A phenylalanine on one strand of the target, an Mce protein from Mycobacteriaceae, presents its ring beside a helical face rich in leucine and methionine. This is where a 63-residue minibinder docks. The structures and binding outcomes described here are all computed rather than measured.

Target sequence: MTIVETPSAQAAQEIPAAPPRRTRWRRAARATAVFGAAAVLAGSGYQSWLLYQQHLSGVAAREALDAATQYAVTLTTANPATVDRQISELLDRSTGTFHDRYAKQSSELRAMLVANQVTTSGTVVDSAVKSADATNATVLLFVEQTFTSAALKQAPAGRPEAPPDITAMAFSLRKVAGRWLVNDVAAGQQQR

Starting binder: DRKERFNERRKEFYEKIIEVFKKSDSERREPMIKFFKELFKDPDVDPASLFREFWYFVLFGPD

The two are predicted to dock like this:
């Protein structure tokens, strides 16, 4: 009498489906979904990082442009009463090649400016940021500078004064301890 | 005439510039002196223009 104990045959028939292909596909689908989710998170993190770097570069560009503009005006605006303060400020806001050059040469400029009672004034008439990242920037400035002095005046006959020249200046700046310092200045004269 | 005062001040200023470069011990001394000699040959170059060229050369000229 074996009828009662054939539940194994019925159980086998009820469970004859080996793990169906649907179960294997669900495990594969979950693995694919997990991998896809990880890839999306990694891609999103990478894109967020790139956007943050672009934001930092934009802030740096504006800060460096402002620092270079202020430096250029101070560099080109002087008179005998202010020249000592101007020299001190220019050295404080510079580093590297230009700092060392200006430190050596400022006494020559001062001596000639004071001896001839020269007043000079500079205005930035155009500007552009060539490149900027969080710590380094290159800024192009176009500066119009005038020089006046009683000692440089001429006889009243004729038209002695040349028009102001626009000088293209390339400023290299480096951010040091939160401050944008001028590392180098190169200039080409454009005369009219 | 006032032309003589103009020429006198122009020459005086030129000589001051040359003196500054003669005291320099850099390799740029000779090119600078040559440049200003050529500039001074133009009688229309006024003292302000000489000073402007001096200023730019000292700041931005080659070392």
């Amino acid at each position: 009498m074996t009828i009662v104990e054939t539940p194994s045959a019925q159980a086998a028939q009820e469970i004859p489906a080996a793990p169906p292909r649907r179960t294997r596909w669900r495990r594969a689908a979950r693995a694919t979904a997990v991998f896809g989710a990880a890839a999306v998170l990694a891609g999103s993190g990478y894109q967020s990082w790139l956007l943050y770097q672009q934001h930092l570069s934009g802030v740096a560009a504006r800060e460096a442009l402002d620092a270079a503009t202020q430096y250029a005006v101070t560099l080109t605006t002087a008179n005998p009463a202010t020249v000592d303060r101007q020299i001190s400020e220019l050295l404080d806001r510079s580093t590297g090649t230009f700092h060392d050059r200006y430190a050596k040469q400022s006494s020559e400029l001062r001596a000639m400016l004071v001896a001839n009672q020269v007043t000079t004034s500079g205005t930035v008439v155009d500007s552009a940021v060539k490149s900027a990242d969080a710590t380094n920037a290159t800024v192009l400035l176009f500066v119009e500078q005038t020089f006046t002095s009683a000692a440089l005046k001429q006889a009243p006959a004729g038209r002695p004064e040349a028009p102001p020249d626009i000088t293209a200046m390339a400023f290299s700046l480096r951010k040091v301890a939160g401050r944008w310092l001028v590392n180098d200045v190169a200039a080409g004269q454009q005369q009219r | 005439d006032r032309k003589e005062r103009f020429n006198e001040r122009r020459k005086e200023f030129y000589e001051k510039i040359i003196e500054v470069f003669k005291k320099s011990d850099s390799e740029r001394r000779e090119p600078m002196i040559k440049f200003f000699k050529e500039l001074f040959k133009d009688p229309d170059v006024d003292p302000a223009s000489l000073f402007r060229e001096f200023w730019y050369f000292v700041l931005f000229g080659p070392d």

The binder lays its third helix against that phenylalanine, Phe147, and against the target's Leu109 and Met112, with its first helix alongside. Below, residues numbered up to 63 are the binder's, and higher numbers are the target's. Each variant is built on, and compared with, the best design so far, called the baseline.

In p.Phe6Tyr/p.Asp46Gln, the replaced Phe6 in the first helix has no steady target contact, and loop residue Asp46 only grazes Ala162. The variant's predicted affinity probably stays level with the baseline. Tyr6 lies against Gln154, Ala155 and Pro156, and Gln46 hydrogen-bonds to the Pro160 backbone. These peripheral contacts seem to add little, and neither mutation is kept.

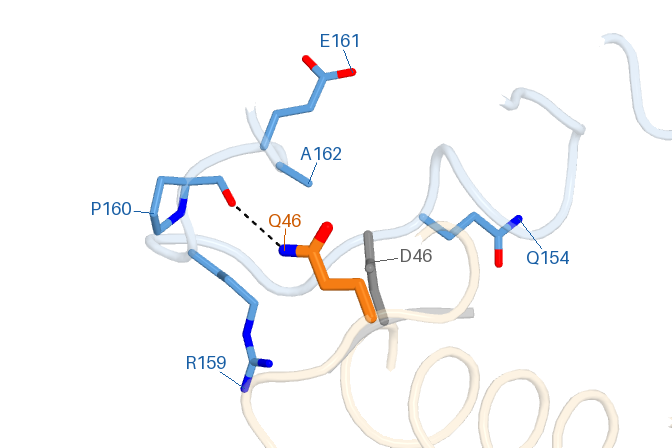
The p.Asp46Gln site near target Pro160 and Ala162, with the old side chain gray, the new one orange and target residues blue. These views use one predicted model apiece and draw its polar contacts as dashes; the discussion ignores those that don't recur across predictions.

The variant p.Ile17Val/p.Arg28Trp/p.Leu59Asp alters Ile17, which touches Met112; Arg28, near the like-charged Arg101; and Leu59, nestled among Leu75, Tyr102 and Leu109. The modelled interface is plausibly far less stable, and no reliable pose emerges. Putting a carboxylate into Leu59's greasy pocket is the likeliest cause, though the three effects cannot be separated.

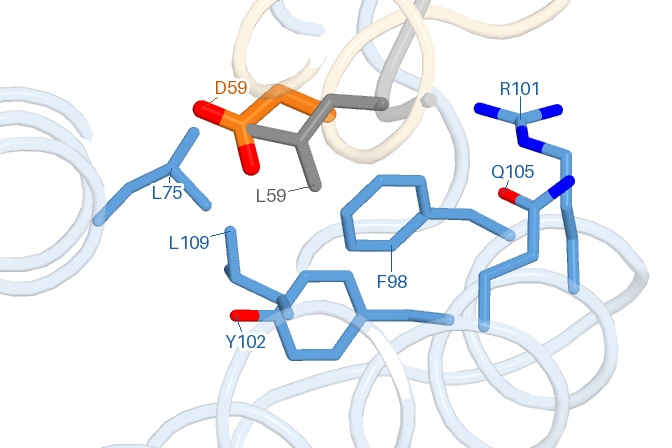
The p.Leu59Asp site with target Leu75, Tyr102 and Leu109.

With p.Phe51Tyr, a hydroxyl is added to a third-helix ring that sits among Met112, Leu113, Val118 and Phe147. Relative to the baseline, the predicted interaction is stronger. Tyr51 keeps all of those neighbors and hydrogen-bonds to the Leu109 backbone. The pocket apparently accepts a polar tip on an aromatic ring, although that bond does not persist in every later model. Tyr51 joins the baseline.

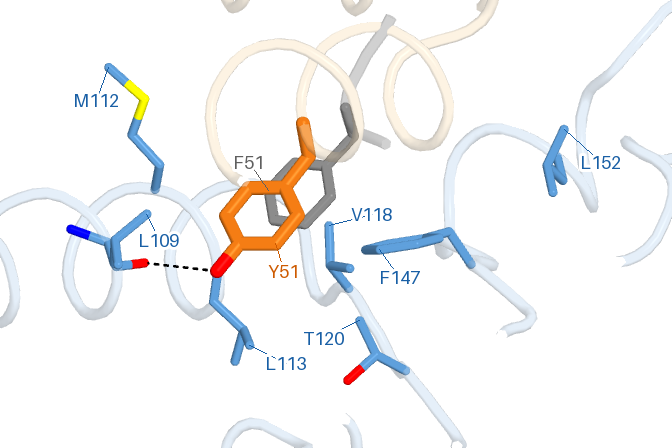
The p.Phe51Tyr site with target Leu109, Met112, Leu113, Val118 and Phe147.

Next, p.Phe21Leu/p.Ser26Asn changes a first-helix residue and a loop residue, neither in steady contact with the target. The prediction is an improvement on the baseline. Leu21 stays clear of the target, while Asn26 hydrogen-bonds to Gln105, Glu108 and the Lys104 backbone. A longer side chain that both donates and accepts hydrogen bonds plausibly suits this polar rim, though Leu21 may help indirectly. Both are carried forward.

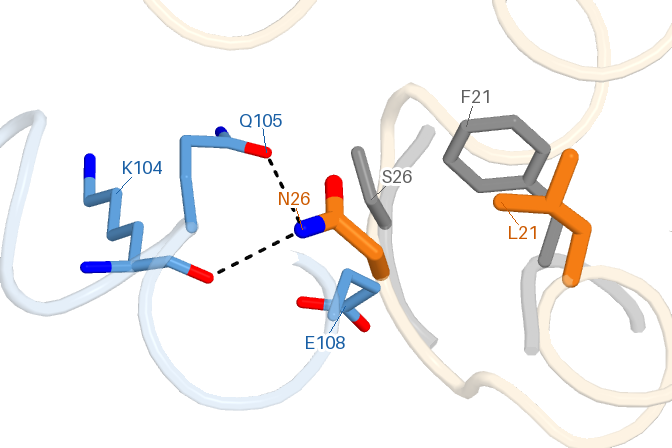
The p.Phe21Leu/p.Ser26Asn sites with target Lys104, Gln105 and Glu108, the old binder overlaid on the new pose.

In p.Lys3Glu/p.Ala48Ile/p.Tyr56Phe, Lys3 starts without a steady partner, Ala48 touches Leu152, and Tyr56 hydrogen-bonds to Gln145 and Thr167. The computed verdict is strongly destabilizing for binding. Glu3 remains unengaged, Ile48 reaches Val118, Phe147 and Thr148, and Phe56 still rests on Thr167 but cannot make either hydrogen bond. The missing hydroxyl is a reasonable suspect, though it is not tested alone.

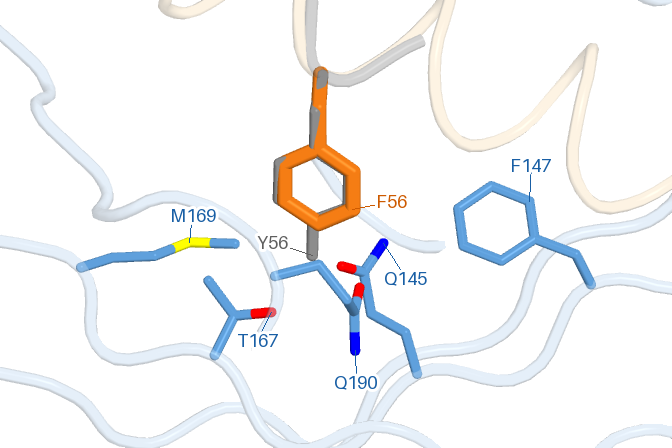
The p.Tyr56Phe site with target Gln145 and Thr167.

The pair p.Lys3Glu/p.Gly61Tyr combines the same change at the unengaged Lys3 with one at Gly61, whose backbone hydrogen-bonds to Arg101. The result is predicted to be a much worse binder. The pose shifts: Glu3 meets Pro156, and Tyr61 trades the Arg101 bond for bonds to the backbone of Gln190 and Arg192. The turn after the third helix may need glycine's flexibility, but Glu3, present in both this variant and the previous one, could share the blame.

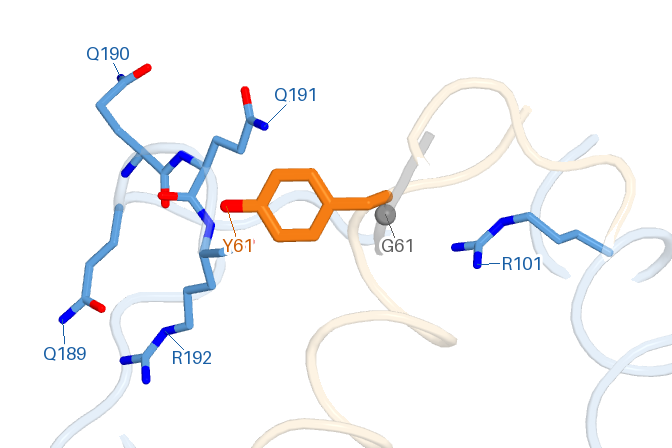
The p.Gly61Tyr site with target Arg101, Gln190 and Arg192.

With p.Tyr51Ile/p.Arg52Ser, the changes fall on Tyr51, in its hydrophobic pocket, and Arg52, which lies on Phe147 and forms a salt bridge with Asp165. Predicted affinity probably sinks far below the baseline. Ile51 no longer reaches Leu113, and Ser52 touches Phe147 without the salt bridge. Shortening both side chains likely leaves the middle of the interface underfilled.

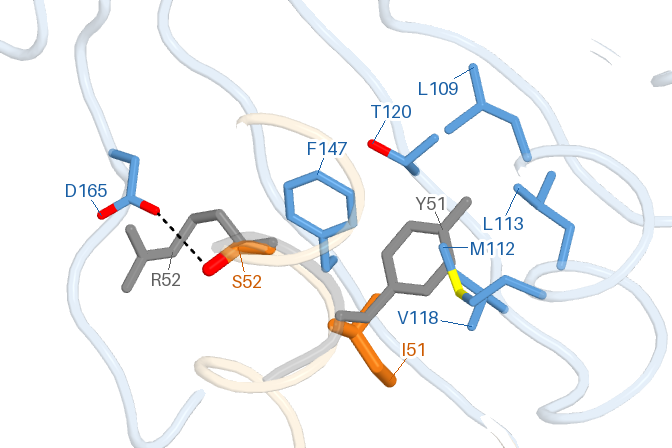
The p.Tyr51Ile/p.Arg52Ser sites with target Leu113, Phe147 and Asp165.

The variant p.Val20Tyr/p.Tyr56Asn/p.Phe60Ile replaces Val20, against Ala111; Tyr56, bonded to Gln145 and Thr167; and Phe60, over Val185 and Ala187. The modelled interface is plausibly much less stable. In a shifted pose, Tyr20 hydrogen-bonds to Gln105, Ile60 settles on Met169, Ala186 and Ala187, and Asn56 loses steady contact altogether. Asparagine is probably too short to stand in for tyrosine, though the other mutations may also cost something.

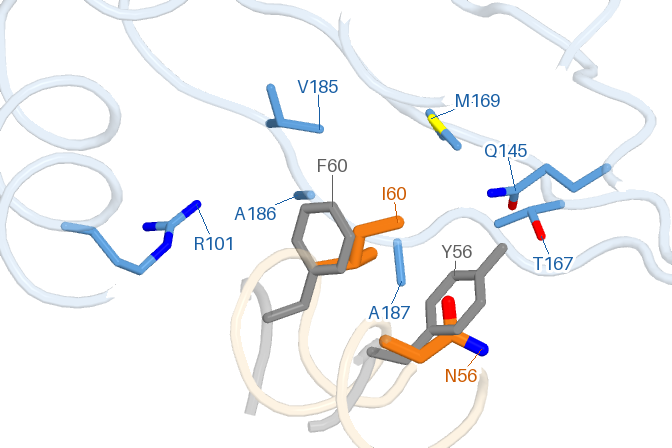
The p.Tyr56Asn/p.Phe60Ile sites with target Gln145, Thr167, Val185 and Ala187.

In p.Trp55Phe/p.Val58Gln, the original Trp55 spans Leu75, Leu109, Gln145 and Phe147, while Val58 leans on Gln105 and Leu109. Relative to the baseline, the predicted interaction is much weaker. Phe55 gives up Gln145, and Gln58 keeps valine's neighbors while hydrogen-bonding to Gln105 and, through its backbone, Arg101. Those bonds apparently cannot offset a smaller ring, a polar group beside Leu109, or both.

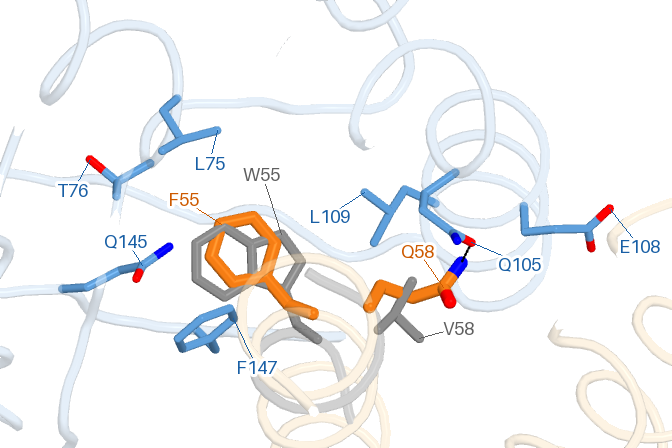
The p.Trp55Phe/p.Val58Gln sites with target Leu75, Gln105, Leu109, Gln145 and Phe147.

Along the third helix, p.Ala48Ile/p.Phe54Leu/p.Val58Ile changes Ala48, on Leu152; Phe54, on Met112; and Val58, on Gln105 and Leu109. The prediction marks an advance over the baseline. Ile48 adds Phe147 and Thr148, Leu54 keeps Met112, and Ile58 extends to Met112 while its backbone hydrogen-bonds to Arg101 and Gln105. Fuller aliphatic packing is the likely explanation, with no single mutation isolated, and Ile48 now looks an unlikely cause of the earlier setback with Glu3 and Phe56. All three enter the baseline.

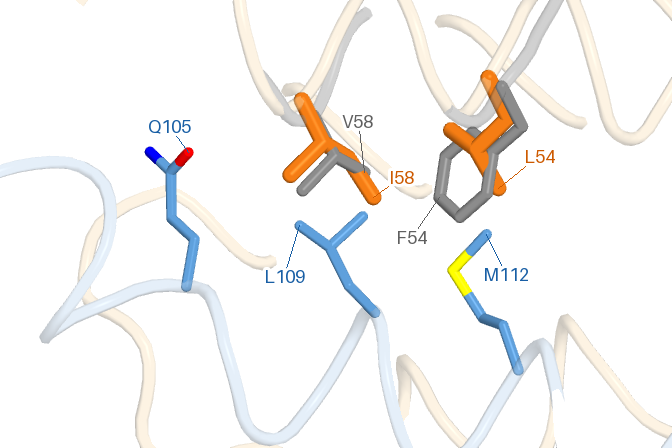
The p.Phe54Leu/p.Val58Ile sites with target Gln105, Leu109 and Met112.

The single mutation p.Ile58Lys replaces the isoleucine that contacts Gln105, Leu109 and Met112. It is computed to be strongly destabilizing for binding. Lys58 hydrogen-bonds to Gln105 and brushes Glu108, but leaves Met112 and forms no salt bridge. Together with the Gln58 variant, this suggests that the position favors a branched hydrophobic side chain over a long polar one.

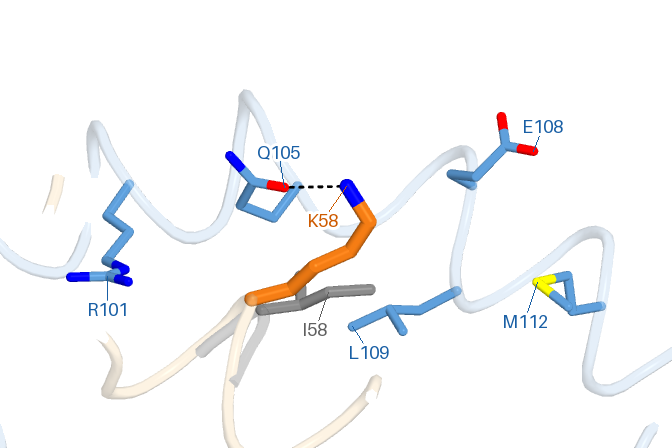
The p.Ile58Lys site with target Gln105, Glu108, Leu109 and Met112.

In p.Arg52Lys, the arginine being replaced rests on Phe147 and, in the current baseline, lacks its salt bridge. No real change in binding is predicted. Lys52 stays on Phe147 and pairs with Asp165. Either long, basic side chain seems adequate, and the salt bridge itself appears to be worth little. Arg52 is retained.

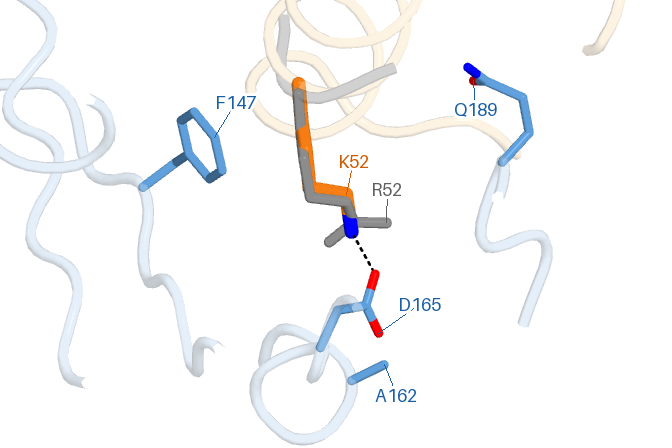
The p.Arg52Lys site with target Phe147 and Asp165.

The variant p.Arg9Ile/p.Asn26Asp alters Arg9, which touches Leu152 and hydrogen-bonds to the Ala151 backbone, and Asn26, bonded to Glu108 and the Lys104 backbone. Its predicted affinity probably falls well below the baseline. Ile9 keeps only the Leu152 contact, and Asp26 disengages. Both side chains lose their hydrogen-bond donors, and Asp26 is plausibly repelled by Glu108.

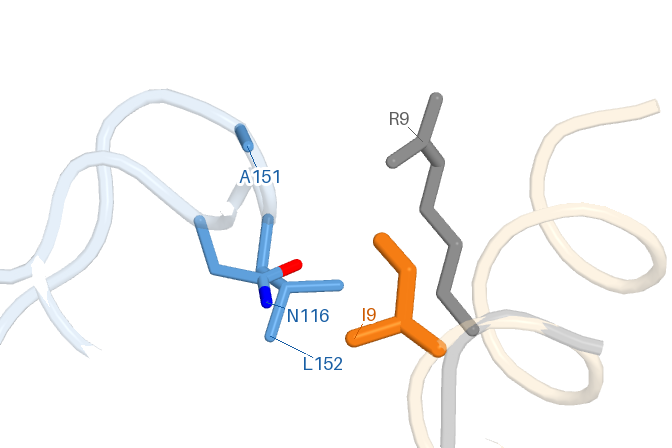
The p.Arg9Ile site with target Ala151 and Leu152, the old binder overlaid on the new pose.

With p.Glu27Asp, the change is to a loop residue that makes only glancing contact with Lys104. The modelled interface is plausibly as stable as before. Asp27 has no steady partner, so the original contact probably contributes little. The baseline keeps Glu27.

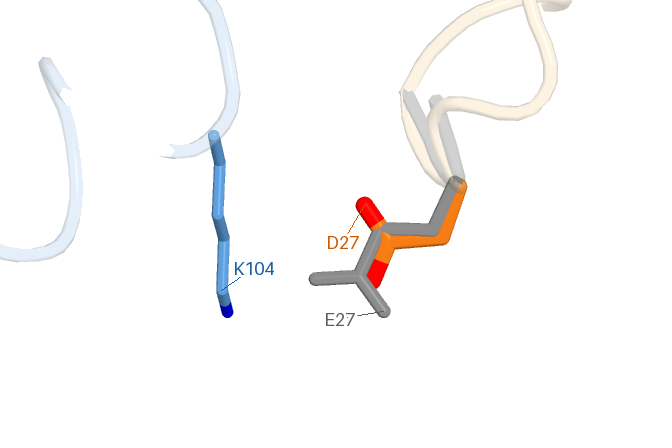
The p.Glu27Asp site with target Lys104.

In the first helix, p.Lys16Trp replaces a lysine lying along Ala115 and Asn116. Relative to the baseline, the predicted interaction is far weaker. Trp16 only skims Asn116, while Val20 leaves Ala111 and Ser24 loses its hydrogen bond to Glu108. A rigid, bulky ring seems to fit this edge poorly and may unseat the helix.

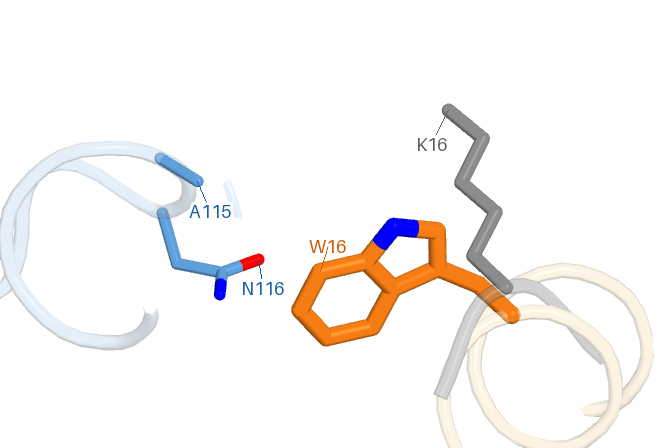
The p.Lys16Trp site with target Ala115 and Asn116, the old binder overlaid on the new pose.

The pair p.Glu38Lys/p.Ser49Glu changes residues in the second and third helices, neither of which steadily touches the target. The prediction is a large regression from the baseline. The new side chains make no steady contact either, though Phe13 slips off Ser149 and Met32 off Gln105. The contacts do not explain a loss of this size.

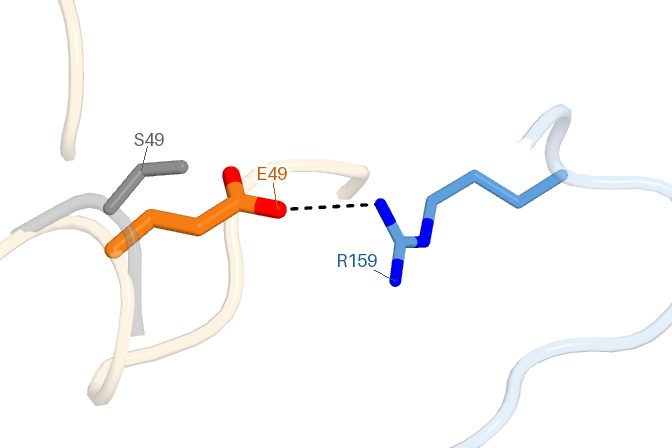
The p.Ser49Glu site with target Arg159.

The best design overall is therefore p.Phe21Leu/p.Ser26Asn/p.Ala48Ile/p.Phe51Tyr/p.Phe54Leu/p.Val58Ile. It is predicted to bind far better than the starting design, with a confidently modelled interface.

Final binder: DRKERFNERRKEFYEKIIEVLKKSDNERREPMIKFFKELFKDPDVDPISLYRELWYFILFGPD

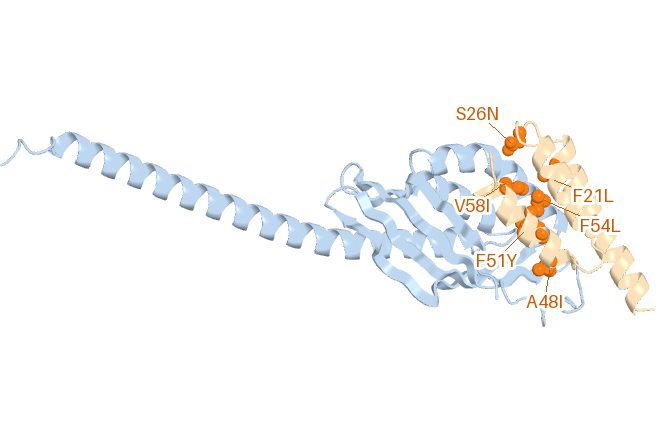
The final complex, with the target pale blue, the binder pale orange and side chains that differ from the start as orange spheres.

Against this target, the predictions favor a third helix that fills the hydrophobic surface around Leu109, Met112 and Phe147. They prefer tyrosine to phenylalanine at binder position 51, and favor aliphatic side chains at 48, 54 and 58 as a set. The best models also keep Trp55 against Phe147, Leu59 against Tyr102 and Leu109, and Phe60 over the strands, although none of these is tested alone. Position 52 accepts arginine or lysine.

Around that core, the predictions favor polar groups with the right reach: Tyr56 for Gln145 and Thr167, a neutral amide at 26 for Glu108 and Lys104, and Arg9 for the Ala151 backbone. A slender Lys16 suits the edge at Ala115 and Asn116, and Gly61 accompanies a backbone bond to Arg101.

They disfavor charged or polar side chains at 58 and probably 59, bulk at 16 and perhaps 61, an acid facing Glu108, and smaller replacements for the central aromatics. Extra peripheral contacts bring little predicted gain, and even charge changes at positions that do not touch the target can carry a large predicted cost.